A helical minibinder against a bacterial peptidase M14

The target was a bacterial protein annotated as peptidase M14: MATAWVDVADNAVKIGLGSLLTILGGGLTLKLTQKHELKKEAAVQGLKDKEIKTKRYVEFLTLSQSLMQKYLYEQCEANNDDYLAYLRIHNEITITSGLAIRKAAFKLQFDVSTFIFYNKIHDTELINALRDKARNSVSMFQAIVNEEICNGKFGTASQ

The starting binder had 64 residues: VIKLIKFLLKIEDKLYKILAAIKRNDGDDDDDDDGDDIVDFLYDILDILDFIMFILLRIAAREQ

Predicted complex (target, then binder):
Amino acid sequence: MATAWVDVADNAVKIGLGSLLTILGGGLTLKLTQKHELKKEAAVQGLKDKEIKTKRYVEFLTLSQSLMQKYLYEQCEANNDDYLAYLRIHNEITITSGLAIRKAAFKLQFDVSTFIFYNKIHDTELINALRDKARNSVSMFQAIVNEEICNGKFGTASQ
Amino acid sequence: VIKLIKFLLKIEDKLYKILAAIKRNDGDDDDDDDGDDIVDFLYDILDILDFIMFILLRIAAREQ
């Protein structure tokens, strides 16, 4: 009677261990295969991400310069459709970019907004100074994103 | 209000010149010391000045 219980327990351990090893072996093989495919997809995704980022940066720069030109002699209002589109692209850059690019994009958006909202103040020297600040912010943003695109410095927003 | 805005713009210009001088004097890429803290502090001051100037611009526009 006691020997029969030991035999049942011994057989249960052997079957359980064999099943466990089979599951672990299958799981390990599956994980290794998934790891290799994830590496290949990451490389392709990295090229796509660079293309998408470059397109966003160019669109943001184009809208920045377009707003400064359009509102050179007329005042922009906060609910204008072109300004709302500018805010959308700024948000897209902000949520997808590292700290250095986020700071440069915000400064550019801030300086452009300040110029186009206050370009009717009765002081031409001040208006020209606001315009010059916005132009300098365009140049600074161009330099920073050029470093990322050429050198890969600033990475994704996860940093 | 406009005079104050112009004064703040002059201060901001001086701060950018100080930043440029710091980067020129550092002149290297192994800058992991007190220089980075000073640059970060100066950028924070510049951000505050920009915000103050925006508020003052809004006030100046209302008074016109």

The site was largely helical, with a nonpolar patch formed by target F110, Y118, L126 and L130 and charged residues around it. The binder presented two helices joined by an aspartate-rich loop. On the first, K6 and E12 formed salt bridges with the target. On the second, D50 paired with target K107 and K133, while F54, L57 and A61 lay along target Y118.

Every structure and outcome here was computed, and no binding was measured. Each variant was made from the best design so far, called the template, and compared with it.

L57→V weakened predicted binding. The binder's leucine had reached target Y118, L126 and L130, whereas valine touched only Y118, and binder I2 now met L126. Valine is shorter and branches close to the backbone, which suits a helix poorly, so the cost may have involved the helix as well as the contacts. Leucine stayed.

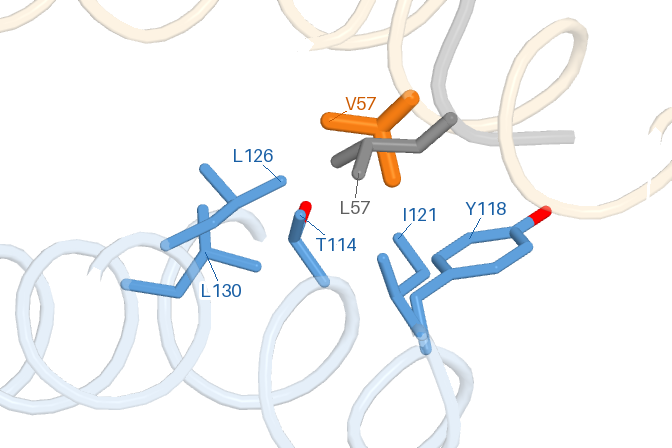
Binder L57→V near target Y118, L126 and L130, with the old side chain in gray, the new one in orange and target residues in blue. Dashes in these pictures mark polar contacts in a single prediction; the description keeps to bonds found in a majority of the models.

With E12→D, predicted binding was stronger. Glutamate had formed a salt bridge with target K133, while the shorter aspartate simply rested against it. Further along the helix, binder Y16 exchanged its hydrogen bond to target K107 for one to the backbone of N136, and binder L19 met target M140. The benefit may have come from this resettling of the first helix. The variant became the template.

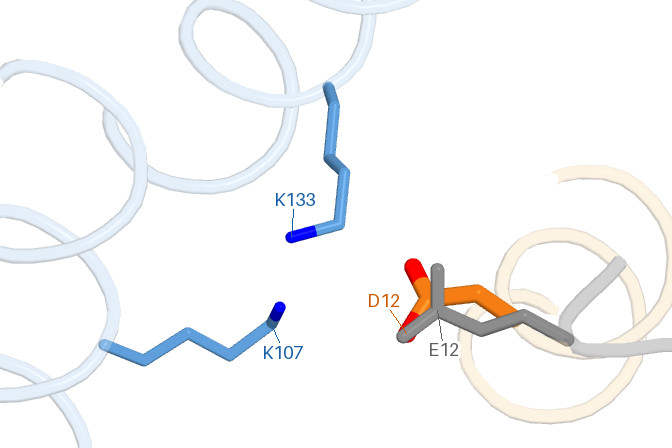
Binder E12→D with target K107 and K133.

D47→M gave weaker predicted binding and was dropped. Aspartate had touched target F106, and methionine extended to K107 and F110 as well. Binder K23 and Y43 also gained contacts, although R58 left target Y118. The broader packing does not explain the result, but removing an acid from a lysine-rich neighborhood may have mattered.

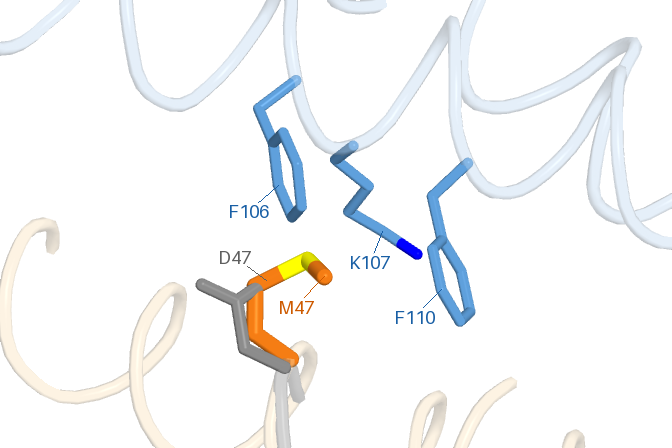
Binder D47→M beside target F106, K107 and F110.

Predicted binding was also weaker with D50→E. Aspartate had bridged target K107 and K133 together. Glutamate kept only the K133 bridge and remained near the like charge of target D111, while binder Y16 lost its hold on target N136. An extra methylene apparently moved the carboxylate from the spot where it could serve both lysines. D50 was retained.

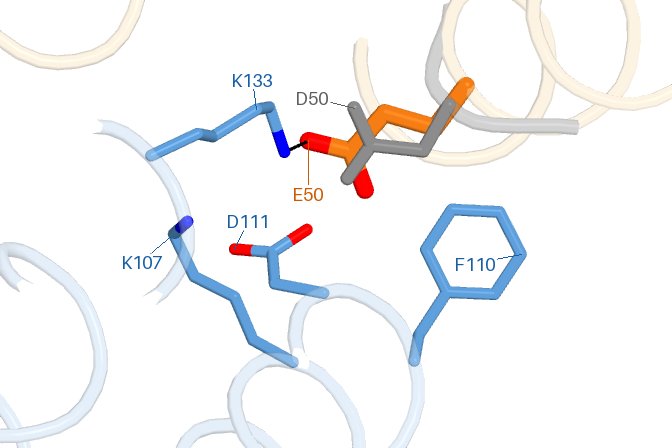
Binder D50→E among target K107, F110, D111 and K133.

F54→P made predicted binding much weaker. In the template, the phenyl ring lay against target F110, T114, F117 and Y118, and proline kept only F110. Contacts shifted along the binder's first helix too. Proline lacks the amide hydrogen that a helix needs, so distortion of the backbone was a likely cause. The template was unchanged.

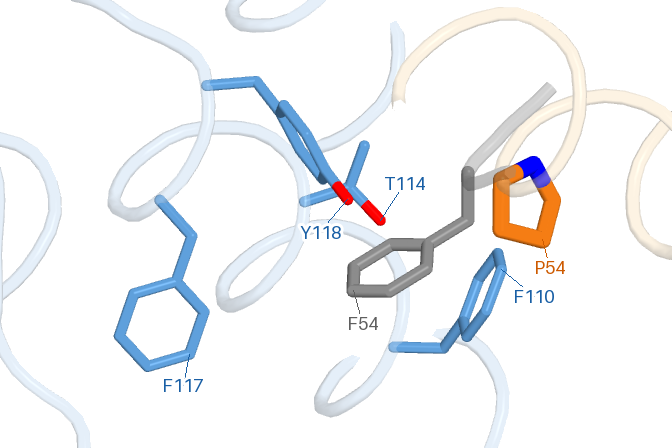
Binder F54→P facing target F110, T114, F117 and Y118.

F54→E + A61→L strengthened predicted binding. Glutamate gave up the ring's contacts with target T114 and F117, but still lay against F110 and Y118 and formed a hydrogen bond with Y118. At binder position 61, alanine had touched only Y118, whereas leucine also reached target K120 and I121. Either the polar bond or the wider nonpolar contact could have supplied the gain. Both changes were carried forward.

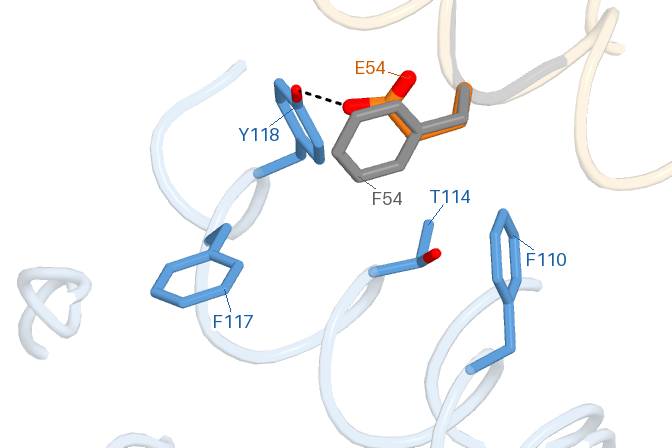
Binder F54→E with target F110, T114, F117 and Y118.

G27→Y + D28→H left predicted binding about the same. Both positions lay in the binder's loop, where glycine had only grazed target E147 and aspartate had no lasting partner. Neither new ring settled against the target, which probably explains the indifference. Neither was kept.

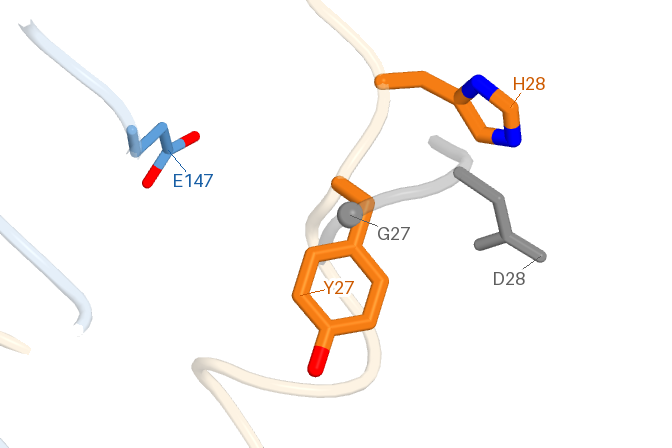
Binder G27→Y + D28→H, shown with target E147.

Much weaker predicted binding followed A60→G + L61→H. Glycine lost alanine's faint contact with target I121, and histidine kept Y118 but not K120 or I121. Elsewhere, binder D12 lost a salt bridge to target K133 that was present in this template, and binder D40 left target K103. Glycine may have loosened the end of the helix, and histidine may have fitted less well than leucine, but their shares could not be separated. The pair was discarded.

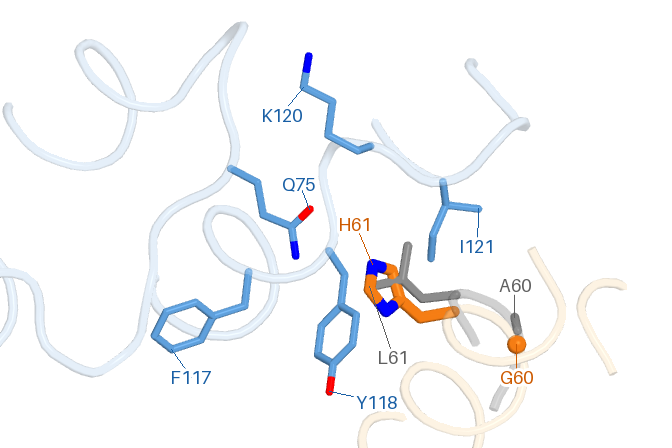
Binder A60→G + L61→H near target Y118, K120 and I121.

For D12→L + E54→K, predicted binding was again much weaker. The model could not place this binder with confidence, so its contacts were unknown. The changes removed an acid paired with target K133 and replaced the hydrogen-bonding partner of target Y118 with a base. A more positive binder face may have been unwelcome near the target's lysines. Both acids stayed.

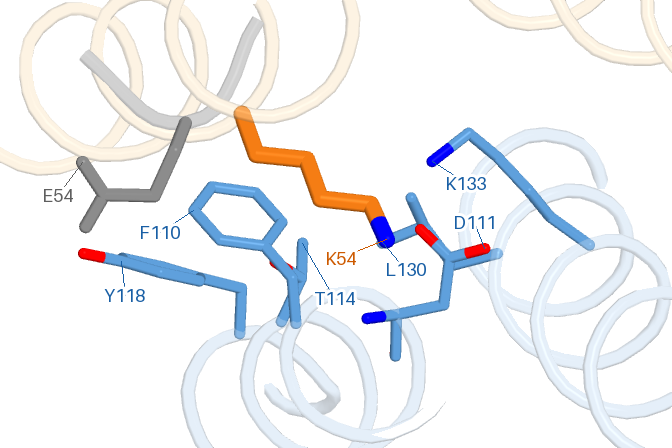
Binder E54→K, with the variant laid onto the template's pose, near target F110, D111, Y118 and K133.

K23→Y + L61→E made little difference to predicted binding. Tyrosine packed against target M140, I144 and F154, which lysine had only brushed. Glutamate kept target Y118 and traded leucine's contacts with K120 and I121 for a hydrogen bond to target Q75. A gain at one end of the interface may have offset a loss at the other, or both changes may have been neutral. The template stood.

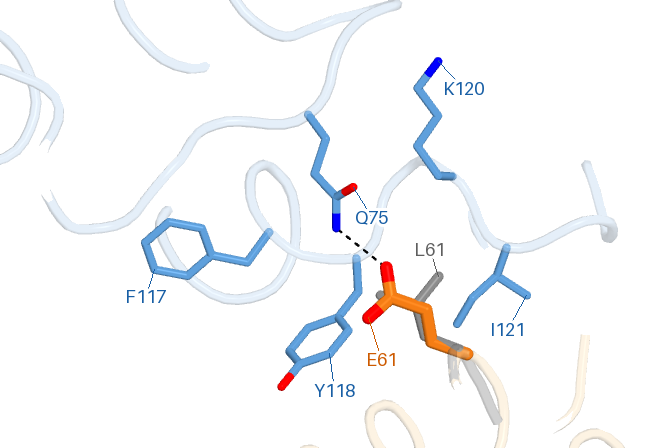
Binder L61→E with target Q75, Y118, K120 and I121.

L19→F + F51→Y produced stronger predicted binding. Leucine had touched target M140 alone, while phenylalanine covered M140, A143 and I144, a nonpolar surface well suited to a broad ring. Tyrosine at 51 kept the earlier contacts with target F106 and F110. Binder Y16 moved its hydrogen bond to target S139, binder K6 and L9 gained packing, and D12 lost its salt bridge. The new contacts pointed toward F19, although the changes were made together. This variant became the template.

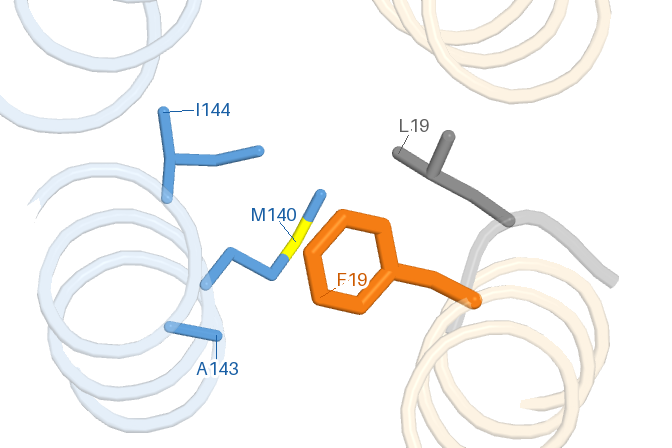
Binder L19→F against target M140, A143 and I144.

Predicted binding was essentially unchanged by D28→H + Y43→F. Binder position 28 again had no stable contact. On the second helix, phenylalanine touched the same target residues as tyrosine had: K103, A104, K107, M140 and I144. The ring therefore seemed to do the work, with little help from the hydroxyl. The variant was not adopted.

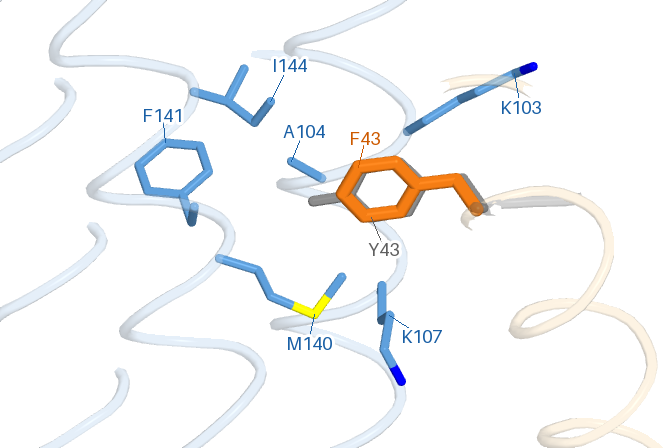
Binder Y43→F among target K103, A104, K107, M140 and I144.

K23→D + L61→R weakened predicted binding. In this template K23 formed a salt bridge with target E147, so aspartate replaced an attraction with a meeting of like charges. Arginine kept target Y118 and bonded to the backbone of F117, but lost K120 and I121, and binder R58 slipped off Y118. Repulsion was a plausible cause, though either change could have contributed. K23 and L61 remained.

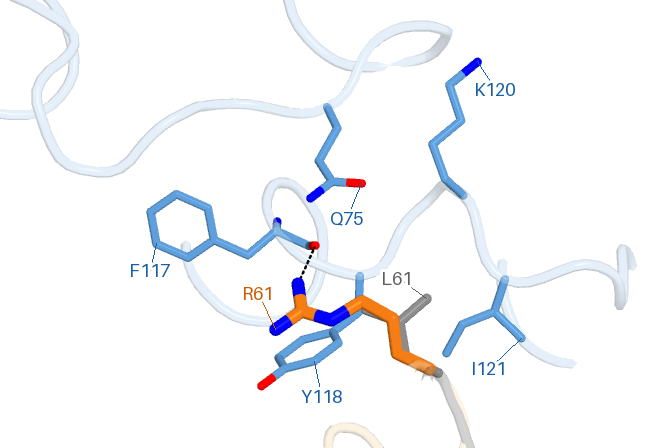
Binder L61→R near target F117, Y118, K120 and I121.

D29→T + Y51→F had no clear effect on predicted binding. Loop position 29 stayed out of steady contact. Tyrosine had lain against target F106 and F110, whereas the restored phenylalanine only skimmed F110. That this reversal was tolerated suggested that F19 had supplied most of the earlier gain. The template kept Y51.

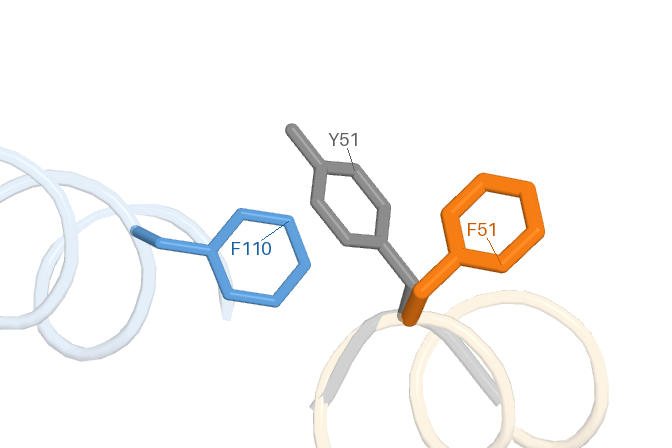
Binder Y51→F beside target F110, with the old binder laid onto the new pose.

With D28→H + R58→K, predicted binding stayed level. Histidine again found no partner, and lysine lay against target Y118 as arginine had. Binder Y51 lost its contacts with target F106 and F110, and binder E54 its hydrogen bond to Y118, so these interactions appeared dispensable. The changes were not kept.

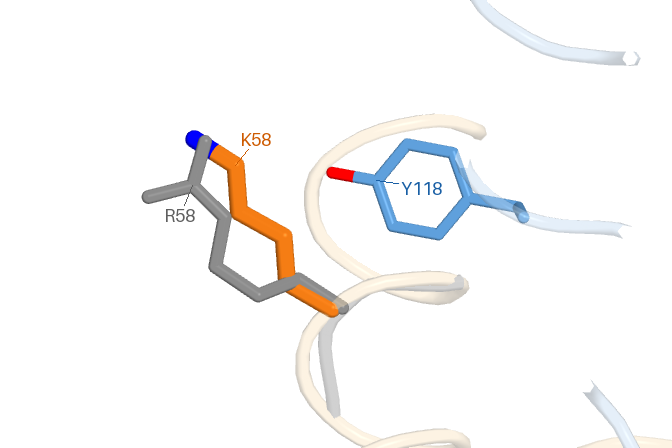
Binder R58→K beside target Y118.

D40→N + L57→A also left predicted binding about where it was. Asparagine still touched target K103 but could not form aspartate's salt bridge. Alanine kept target Y118 and lost L130, while binder I2 gained contacts with target D123 and L126. Reach toward L130 thus seemed unnecessary here. Alanine favors a helix and valine does not, which may explain their different outcomes, although the templates and accompanying changes differed too. The template was retained.

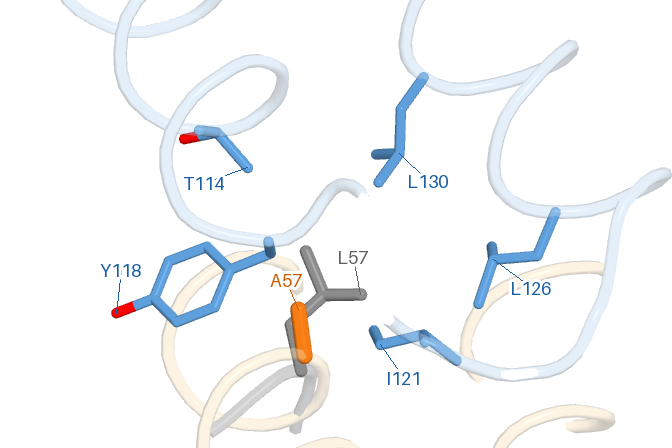
Binder L57→A near target Y118, L126 and L130.

R58→K alone did not appreciably alter predicted binding. Both long, basic side chains rested on target Y118, and binder E54 again lost its hydrogen bond to that tyrosine. Lysine seemed an adequate substitute but offered no advantage, so arginine stayed.

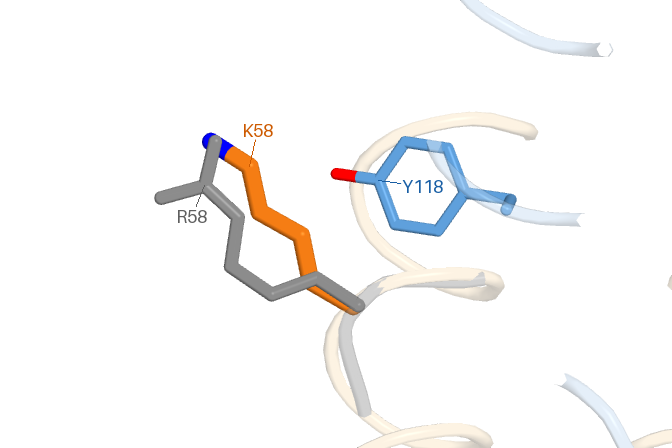
Binder R58→K against target Y118.

The best design carried E12→D + L19→F + F51→Y + F54→E + A61→L. Its interface was modelled with confidence, and its predicted binding was much stronger than that of the starting binder.

Its sequence was: VIKLIKFLLKIDDKLYKIFAAIKRNDGDDDDDDDGDDIVDFLYDILDILDYIMEILLRIALREQ

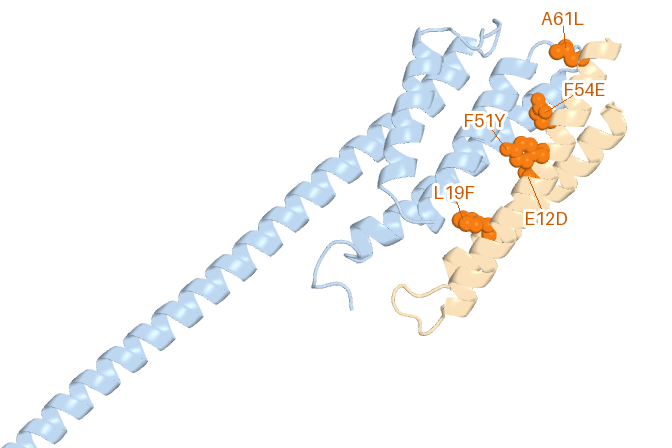
The final complex, with the target in pale blue, the binder in pale orange and side chains that differ from the start as orange spheres.

The predictions favored a binder that covered nonpolar surface at both ends of the site and matched the lysines between them. At one end, rings at binder positions 19 and 43 lay over target M140 and I144, with either tyrosine or phenylalanine serving at 43. At the other, E54, L57, R58 and L61 gathered around target Y118, and leucine at 61 extended to K120 and I121. In the middle, aspartate was preferred to glutamate both at 12, beside target K133, and at 50, between K107 and K133. It was also preferred to methionine at 47.

The predictions disfavored proline at binder position 54 and valine at 57, both poor helix formers. Evidence from paired changes also argued against glycine at 60 with histidine at 61, against leucine at 12 with lysine at 54, and against an acid at 23, facing target E147, with arginine at 61. The substitutions tried at loop positions 27 to 29 and at 51 and 58 appeared to matter little. Overall, the modelled target favored intact helices, short acids beside its lysines and well-fitted nonpolar side chains on either flank.